User: A tyrosine on a strand, flanked by charged and polar loops, marks this site on the DUF1076 domain-containing protein from Salmonella enterica.

The target sequence is: MQSDIMRSQLHKKIEEFSFPVDTEGFLCAEEYLKCPITLDVPKNGVFVKVSSQSDVCCLFDKDALLNLVRQELKHPLSREPISMDMIVRKRDCYFNTSREKFTSI

The starting 78-residue minibinder is: LSLEEKAEIMLRDALSKYKRPSRKDMFRIARNVIANLLDPEEAKSPEIRRILREVFREAYRKHIGGEGLEKFLNKVFQ

Backbone model:
């Protein structure tokens, strides 16, 4: 019951925070826009922190991430469960050119 | 962080890799920061444009001077 509520809340947040990806709208090389799950630049993406304790984010394909959450699989890089605080808005994440990483602020 | 603080961080980071950015690079960076921070309705706001113009002026003044800076900012925020 409680885990089903959490997955429903995660699903809603992922849908709400997703955005159409325009590669020209980013200051990074295209390789940084590739989803860790699909290995391609998503059509609709969402930023996810690598872990709850990190400000580093990756761009995920929306549908792949929804499927990952539905299957109760873990973040592919950190091996942590996906939590609500790991889903961040487009405006709260930017490509930090010095670190060569997307960074939440 | 405030809108101003986010814009300042993004601009300083993006510009830091250049000694002398081209006019095209300066414009591309400026437009990308605006697109990252604002949705289209916010980008139309005269108040938000005025606030961000001041932040952008400070970030770009060492790369483009005087009236050239004001012309550049006019183009970014038109």
């Amino acid at each position: 019951m409680q885990s089903d509520i959490m997955r429903s809340q995660l699903h809603k947040k992922i849908e709400e925070f997703s955005f159409p990806v325009d590669t020209e709208g980013f200051l990074c090389a295209e390789e940084y826009l590739k989803c860790p799950i699909t290995l391609d630049v998503p059509k609709n993406g969402v930023f996810v922190k690598v872990s709850s304790q990190s400000d580093v984010c990756c761009l995920f394909d929306k549908d792949a991430l929804l499927n990952l959450v539905r299957q109760e699989l873990k973040h592919p890089l950190s091996r942590e469960p996906i939590s609500m605080d790991m889903i961040v808005r487009k405006r709260d994440c930017y490509f930090n050119t010095s670190r060569e990483k997307f960074t939440s602020i | 962080l405030s809108l101003e603080e986010k814009a300042e961080i993004m601009l300083r980071d993006a510009l830091s890799k250049y000694k002398r950015p081209s006019r095209k690079d300066m414009f591309r960076i400026a437009r990308n920061v605006i697109a990252n921070l604002l949705d289209p309705e916010e980008a139309k706001s005269p108040e938000i444009r005025r606030i961000l113009r001041e932040v952008f002026r400070e970030a770009y003044r060492k790369h483009i001077g005087g009236e050239g800076l004001e012309k550049f900012l006019n183009k970014v925020f038109q």

How do they meet?

Reply: All structures and binding effects here are computed, not measured. Binder Ile9 and Met10, on helix 1, rest against that tyrosine, target Tyr94. Binder Asp13 hydrogen-bonds to target Thr97 and Ser98, helix 2 reaches target Leu27, Lys90 and Cys93, and salt bridges engage target Arg91 and Asp92. Each candidate carries binder substitutions and is compared with the parent, the best design so far.

User: The first candidate is M10T/L52M. Met10 lies against target Tyr94, while Leu52, on helix 4, has no lasting target contact. What happens?

Reply: The modelled interface deteriorates. Thr10 still meets Tyr94, but binder Ile9 loses it, and hydrogen bonds to target Lys90 and Arg91 disappear. The shorter threonine may support this patch less well.

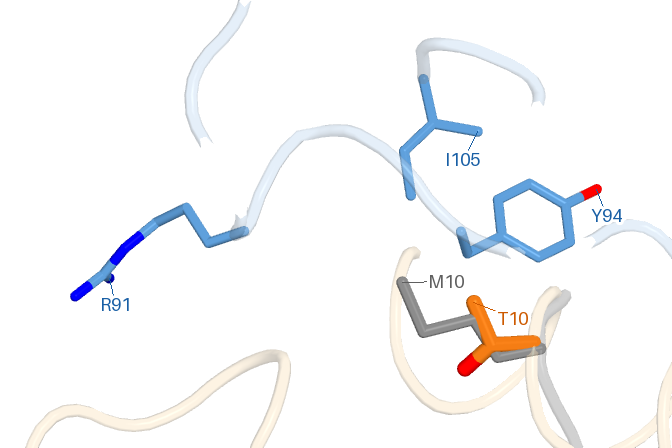
M10T beside target Arg91, Tyr94 and Ile105, with the old side chain gray, the new one orange and target residues blue. Here and below, any dashes link polar atoms that lie close in one sampled model; the text follows the consensus of the predictions, so the two can differ.

User: What about E42Y? Glu42, on helix 3, forms a salt bridge with target Arg91.

Reply: Predicted affinity falls. Tyr42 finds no steady partner, and although binder Asn36 gains contact with target Tyr94, hydrogen bonds to Lys90 and Arg91 go. Losing the negative charge probably matters.

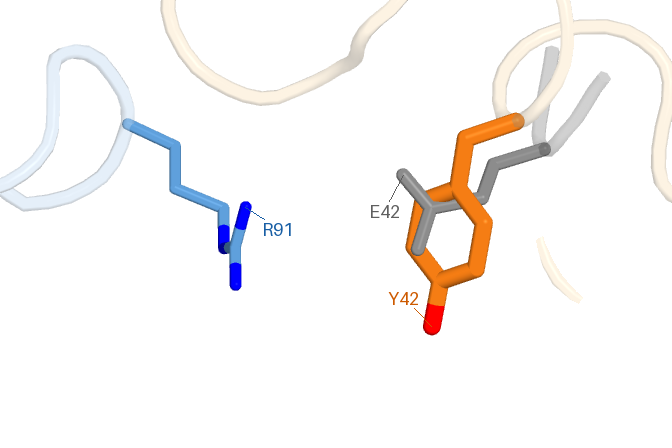
E42Y near target Arg91.

User: I9F/M10Q replaces both helix 1 residues touching target Tyr94. How does it fare?

Reply: It is predicted to destabilize the complex greatly, leaving no reliable pose. Phenylalanine's bulk or glutamine's polarity could disturb this hydrophobic patch.

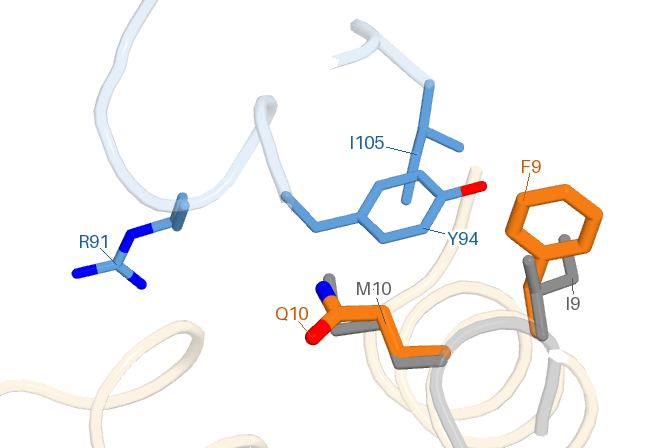
I9F/M10Q with target Arg91, Tyr94 and Ile105.

User: And N32W/N36D, on helix 2? Asn32 touches target Leu27, and Asn36 hydrogen-bonds to the backbone of target Lys90 and Cys93.

Reply: Predicted binding is sharply reduced, and the binder's placement becomes uncertain. Tryptophan may be too large, and aspartate cannot donate hydrogen bonds to backbone carbonyls.

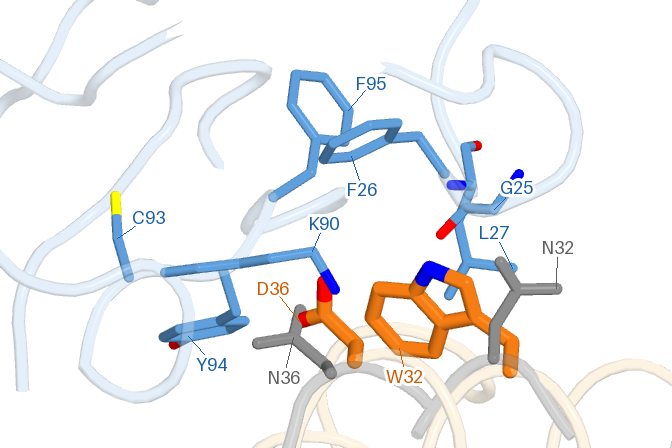
N32W/N36D superimposed on the parent, near target Leu27, Lys90 and Cys93.

User: K24R/N36Q changes that same Asn36, plus Lys24, a helix 2 residue with no steady partner. The result?

Reply: The modelled interface improves, and this becomes the parent. Gln36 keeps both backbone bonds and also nestles against target Cys93 and Tyr94, while binder Arg28 gains target Leu27. Arg24 makes no lasting contact, so glutamine's reach is a plausible, though unisolated, cause.

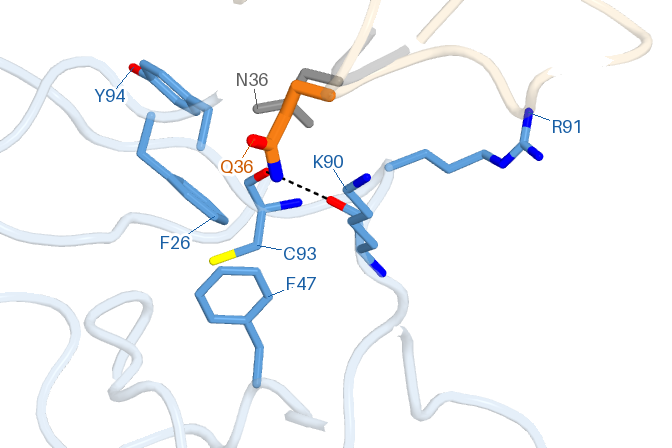
N36Q with target Lys90, Cys93 and Tyr94.

User: In A14I/R28K, Ala14 on helix 1 grazes target Leu27 and Thr97, and Arg28 on helix 2 leans on Leu27. What follows?

Reply: Predicted affinity falls steeply. Ile14 reaches Leu27, but Lys28 lets go of it. Crowding at position 14 or the lost arginine contact could be responsible.

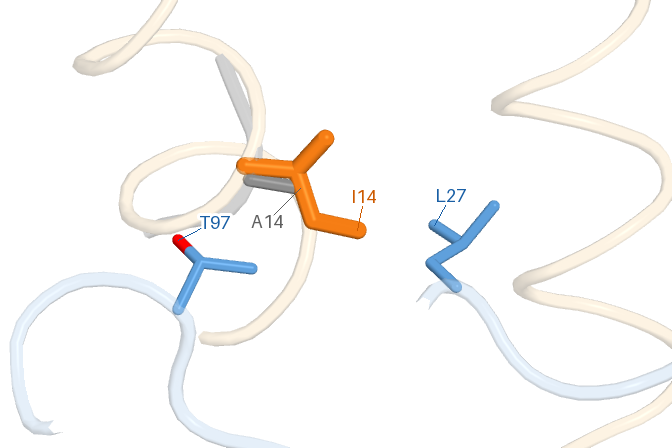
A14I with target Leu27 and Thr97.

User: S16N/R28E also replaces Arg28, along with helix 1's Ser16, which brushes target Ser98. What does that do?

Reply: It is predicted to weaken binding considerably. Asn16 has no steady contact, and Glu28 hardly reaches Leu27. Binder Asp13 loses some hold on target Thr97 and Ser98, and Gln36 leaves Tyr94, suggesting that both helices loosen.

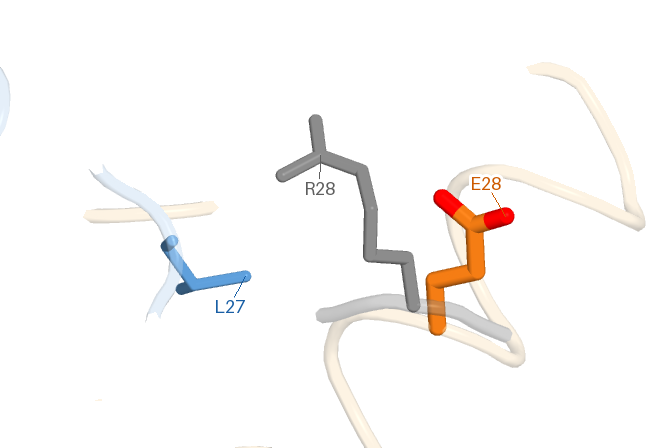
R28E beside target Leu27.

User: What of D13L? Asp13, on helix 1, contacts target Asn96 and hydrogen-bonds to Thr97 and Ser98.

Reply: This is predicted to strengthen binding, and it is carried forward. Leu13 lies against target Tyr94 and Asn96, and its backbone bonds to Thr97. Binder Ile9 and Met10 gain target Ile105, and Met10 gains Arg91, although the Arg28 contact and Leu37's backbone bond to Arg91 lapse. Leucine probably extends the hydrophobic patch and avoids burying a charge.

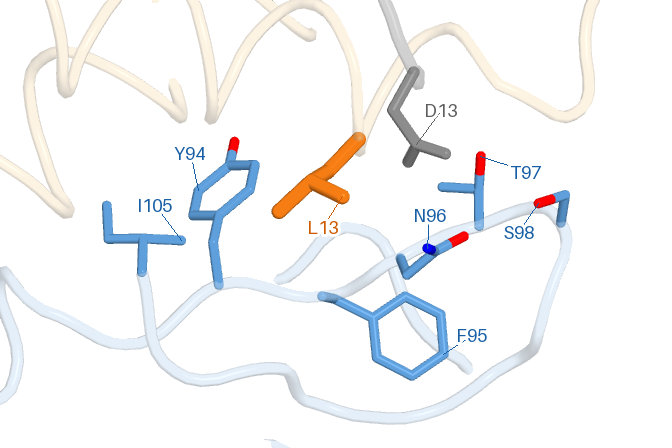
D13L with target Tyr94, Asn96, Thr97 and Ile105.

User: Next is N32T/V33I, on helix 2. Asn32 now hydrogen-bonds to target Tyr94 and the Gly25 backbone while touching Leu27; Val33 skims Tyr94.

Reply: The modelled interface deteriorates badly, with no dependable pose. Threonine may be too short for asparagine's bonds, but this pair cannot separate the two effects.

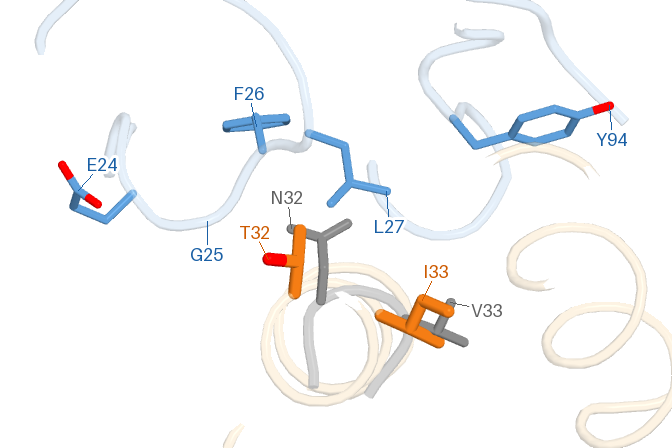
N32T/V33I with target Gly25, Leu27 and Tyr94.

User: How about L37A? Leu37, on helix 2, has only slight contact with target Arg91.

Reply: Predicted binding is greatly reduced, and no convincing pose emerges. Target contacts do not explain this; leucine may support the binder's own fold.

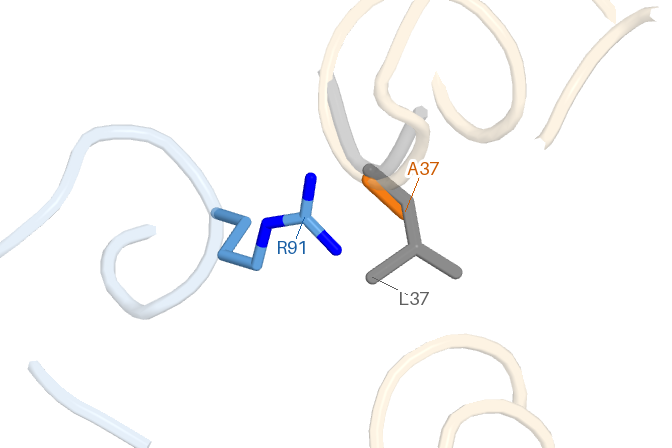
L37A superimposed on the parent, near target Arg91.

User: Consider L1Q/V33I/Q36H. Terminal Leu1 grazes target Ile105, Val33 skims Tyr94, and Gln36 bonds to the Lys90 and Cys93 backbone while touching Lys90 and Tyr94.

Reply: Predicted affinity rises, making this the parent. Gln1 settles against Ile105, Ile33 against Tyr94, and His36 preserves glutamine's contacts. Closer packing may explain the gain, though no single substitution can take credit. Ile33 is tolerated here, which points toward Thr32 as the earlier problem.

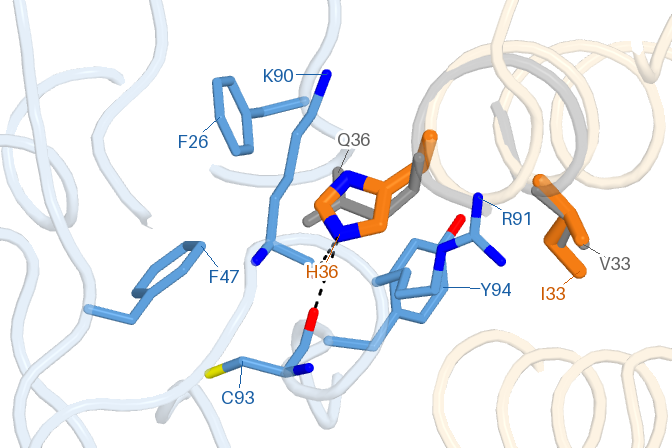
V33I/Q36H with target Lys90, Cys93 and Tyr94.

User: And A14S? The backbone of Ala14 now hydrogen-bonds to target Thr97.

Reply: It is predicted to destabilize the complex markedly. That bond survives, and binder Asn32 even gains target Phe26, so contacts offer no explanation. Serine's lower helix propensity might contribute.

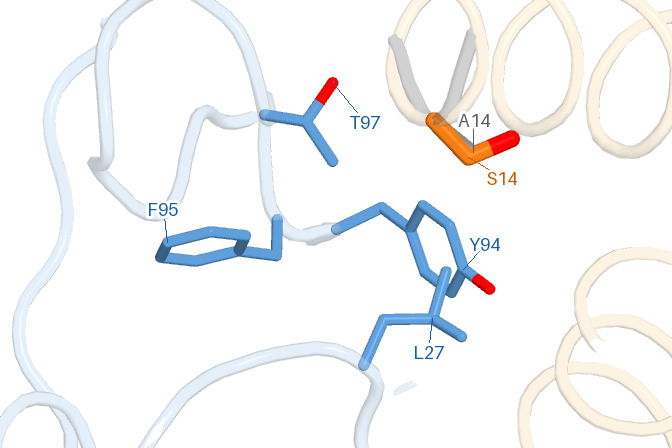
A14S with target Leu27, Tyr94 and Thr97.

User: Q1F/A14Y/N32Q changes Gln1 at target Ile105, Ala14 at Thr97, and Asn32 at Gly25, Leu27 and Tyr94. What is predicted?

Reply: Predicted affinity drops a long way, and the pose is unresolved. All three side chains grow, so crowding is possible, but its source is unclear.

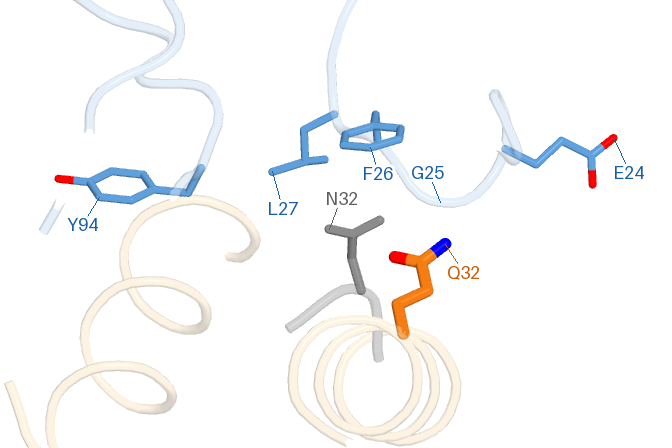
N32Q with target Gly25, Leu27 and Tyr94.

User: What does D39E do? Asp39, in a binder loop, now sits only marginally against target Arg91.

Reply: Predicted binding is essentially unchanged, and the parent stays. Glu39 is equally marginal, though binder Leu37 regains its backbone bond to Arg91. Either acid seems acceptable at this edge.

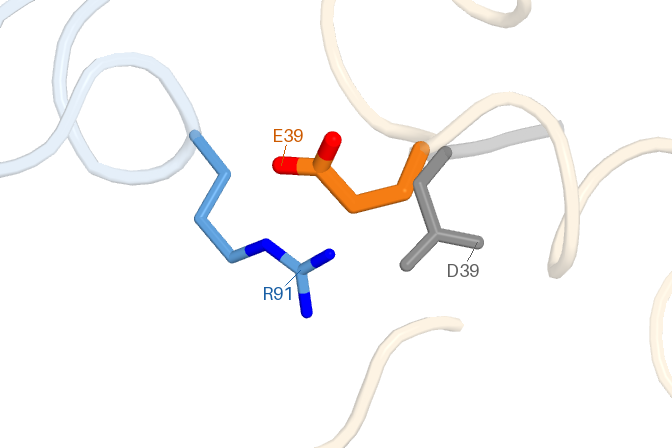
D39E beside target Arg91.

User: L3A/N32K replaces helix 1's Leu3, which brushes target Arg91, and Asn32, with its bonds to target Gly25 and Tyr94. The outcome?

Reply: The modelled interface deteriorates severely, without a trustworthy pose. Long, charged lysine probably cannot reproduce the amide's bonds, although Ala3 may contribute.

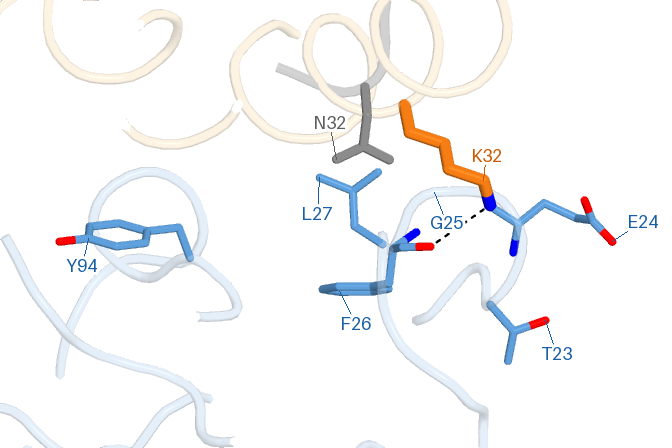
N32K with target Gly25, Leu27 and Tyr94.

User: Then S16A/H36S/L37F. Ser16 now hydrogen-bonds to target Asn96, Thr97 and Ser98, His36 bonds to target Lys90 and Cys93, and Leu37 grazes Arg91.

Reply: Together they are predicted to weaken binding greatly, and docking becomes uncertain. Alanine lacks the hydroxyl, serine lacks histidine's reach, and phenylalanine adds bulk; any could matter.

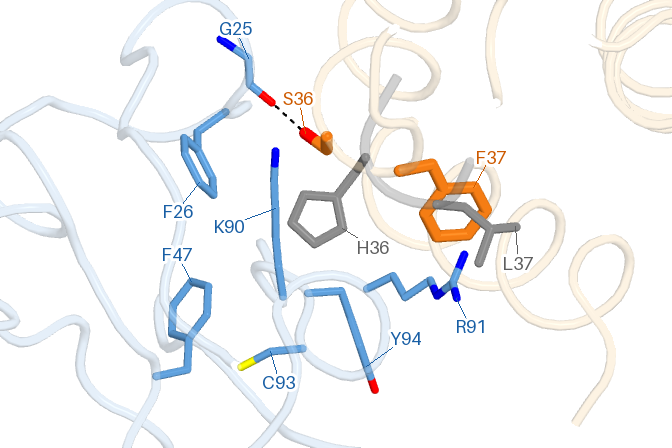
H36S/L37F with target Lys90, Arg91, Cys93 and Tyr94.

User: What about K6D/L13F/A35V? Lys6, on helix 1, pairs with target Asp92, Leu13 covers Tyr94 and Asn96, and Ala35, on helix 2, brushes Lys90.

Reply: Predicted binding is much reduced, and the binder adopts a different pose. Asp6 pairs with target Arg79, Phe13 meets target Ile37 and Pro76, and Val35 meets target Glu31, Tyr32 and Lys101. Repulsion from Asp92 or added bulk may disfavor the original site.

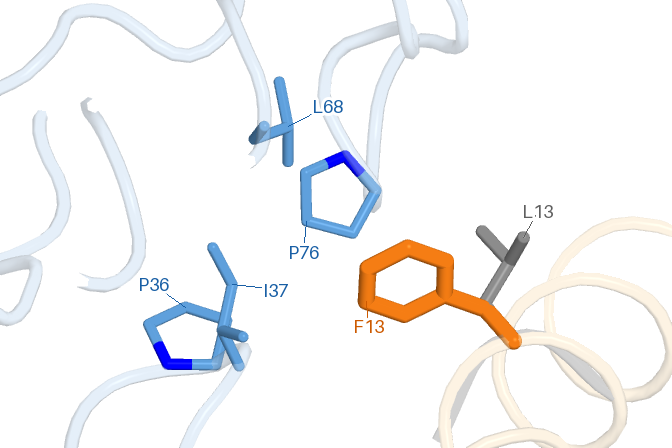
L13F with the two designs superimposed, near target Pro36, Ile37, Leu68 and Pro76.

User: And K6R alone, at that salt bridge with target Asp92?

Reply: Predicted affinity falls sharply, with no credible pose. Charge alone seems insufficient; arginine's broader tip may fit poorly.

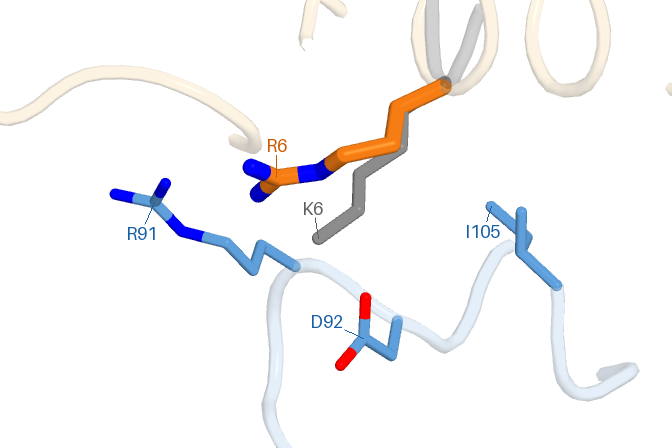
K6R superimposed on the parent, near target Arg91, Asp92 and Ile105.

User: I33L/E42R changes Ile33, against target Tyr94, and Glu42, paired with target Arg91. How does it compare?

Reply: It is predicted to destabilize the complex substantially, leaving the binding mode undetermined. Arg42 would likely repel Arg91, and leucine's different branching may fit Tyr94 less well.

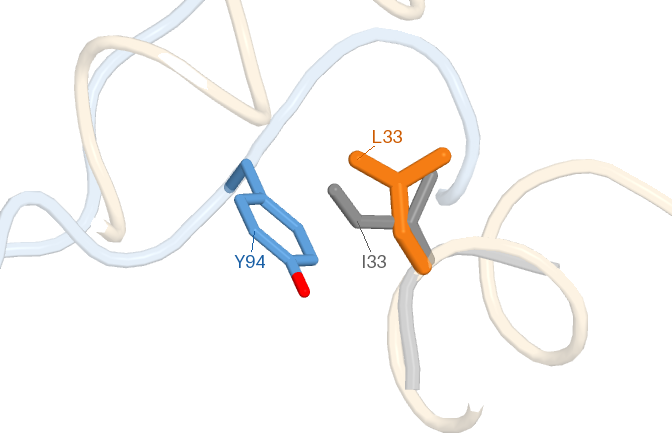
I33L superimposed on the parent, beside target Tyr94.

User: Which design comes out best?

Reply: The one carrying L1Q/D13L/K24R/V33I/N36H. Its modelled interface is confident, and predicted binding is greatly improved over the start.

Its sequence is: QSLEEKAEIMLRLALSKYKRPSRRDMFRIARNIIAHLLDPEEAKSPEIRRILREVFREAYRKHIGGEGLEKFLNKVFQ

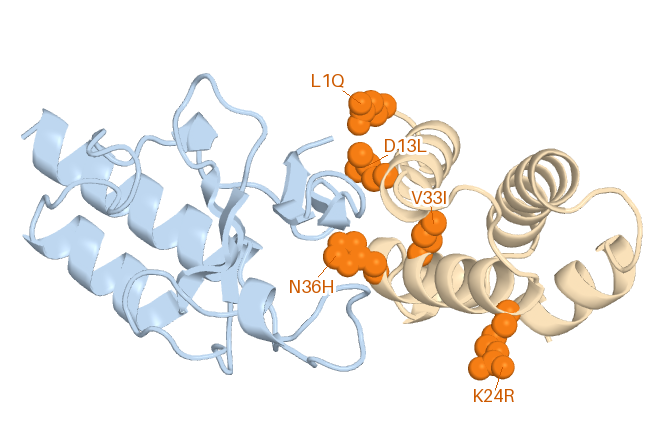
The final complex, with the target pale blue, the binder pale orange and side chains that differ from the start as orange spheres.

User: What does this target want from a binder?

Reply: The predictions favor aliphatic side chains around target Tyr94 and Ile105: binder Ile9, Met10, Leu13 and Ile33, with leucine over aspartate at position 13 the clearest gain. They favor neutral hydrogen bonders around that patch: Asn32 for target Gly25 and Tyr94, histidine or glutamine at 36 for the Lys90 and Cys93 backbone, and Ser16 for the Asn96 to Ser98 stretch. These preferences rest on combined substitutions. At the edge, they favor Lys6 opposite target Asp92 and Glu42 opposite Arg91.

They disfavor removing or reversing those charges, even exchanging Lys6 for arginine, and every candidate that replaces Asn32 or adds phenylalanine, tyrosine or tryptophan fares worse. They also favor keeping Ala14 and Leu37, whose modest target contacts understate their predicted importance.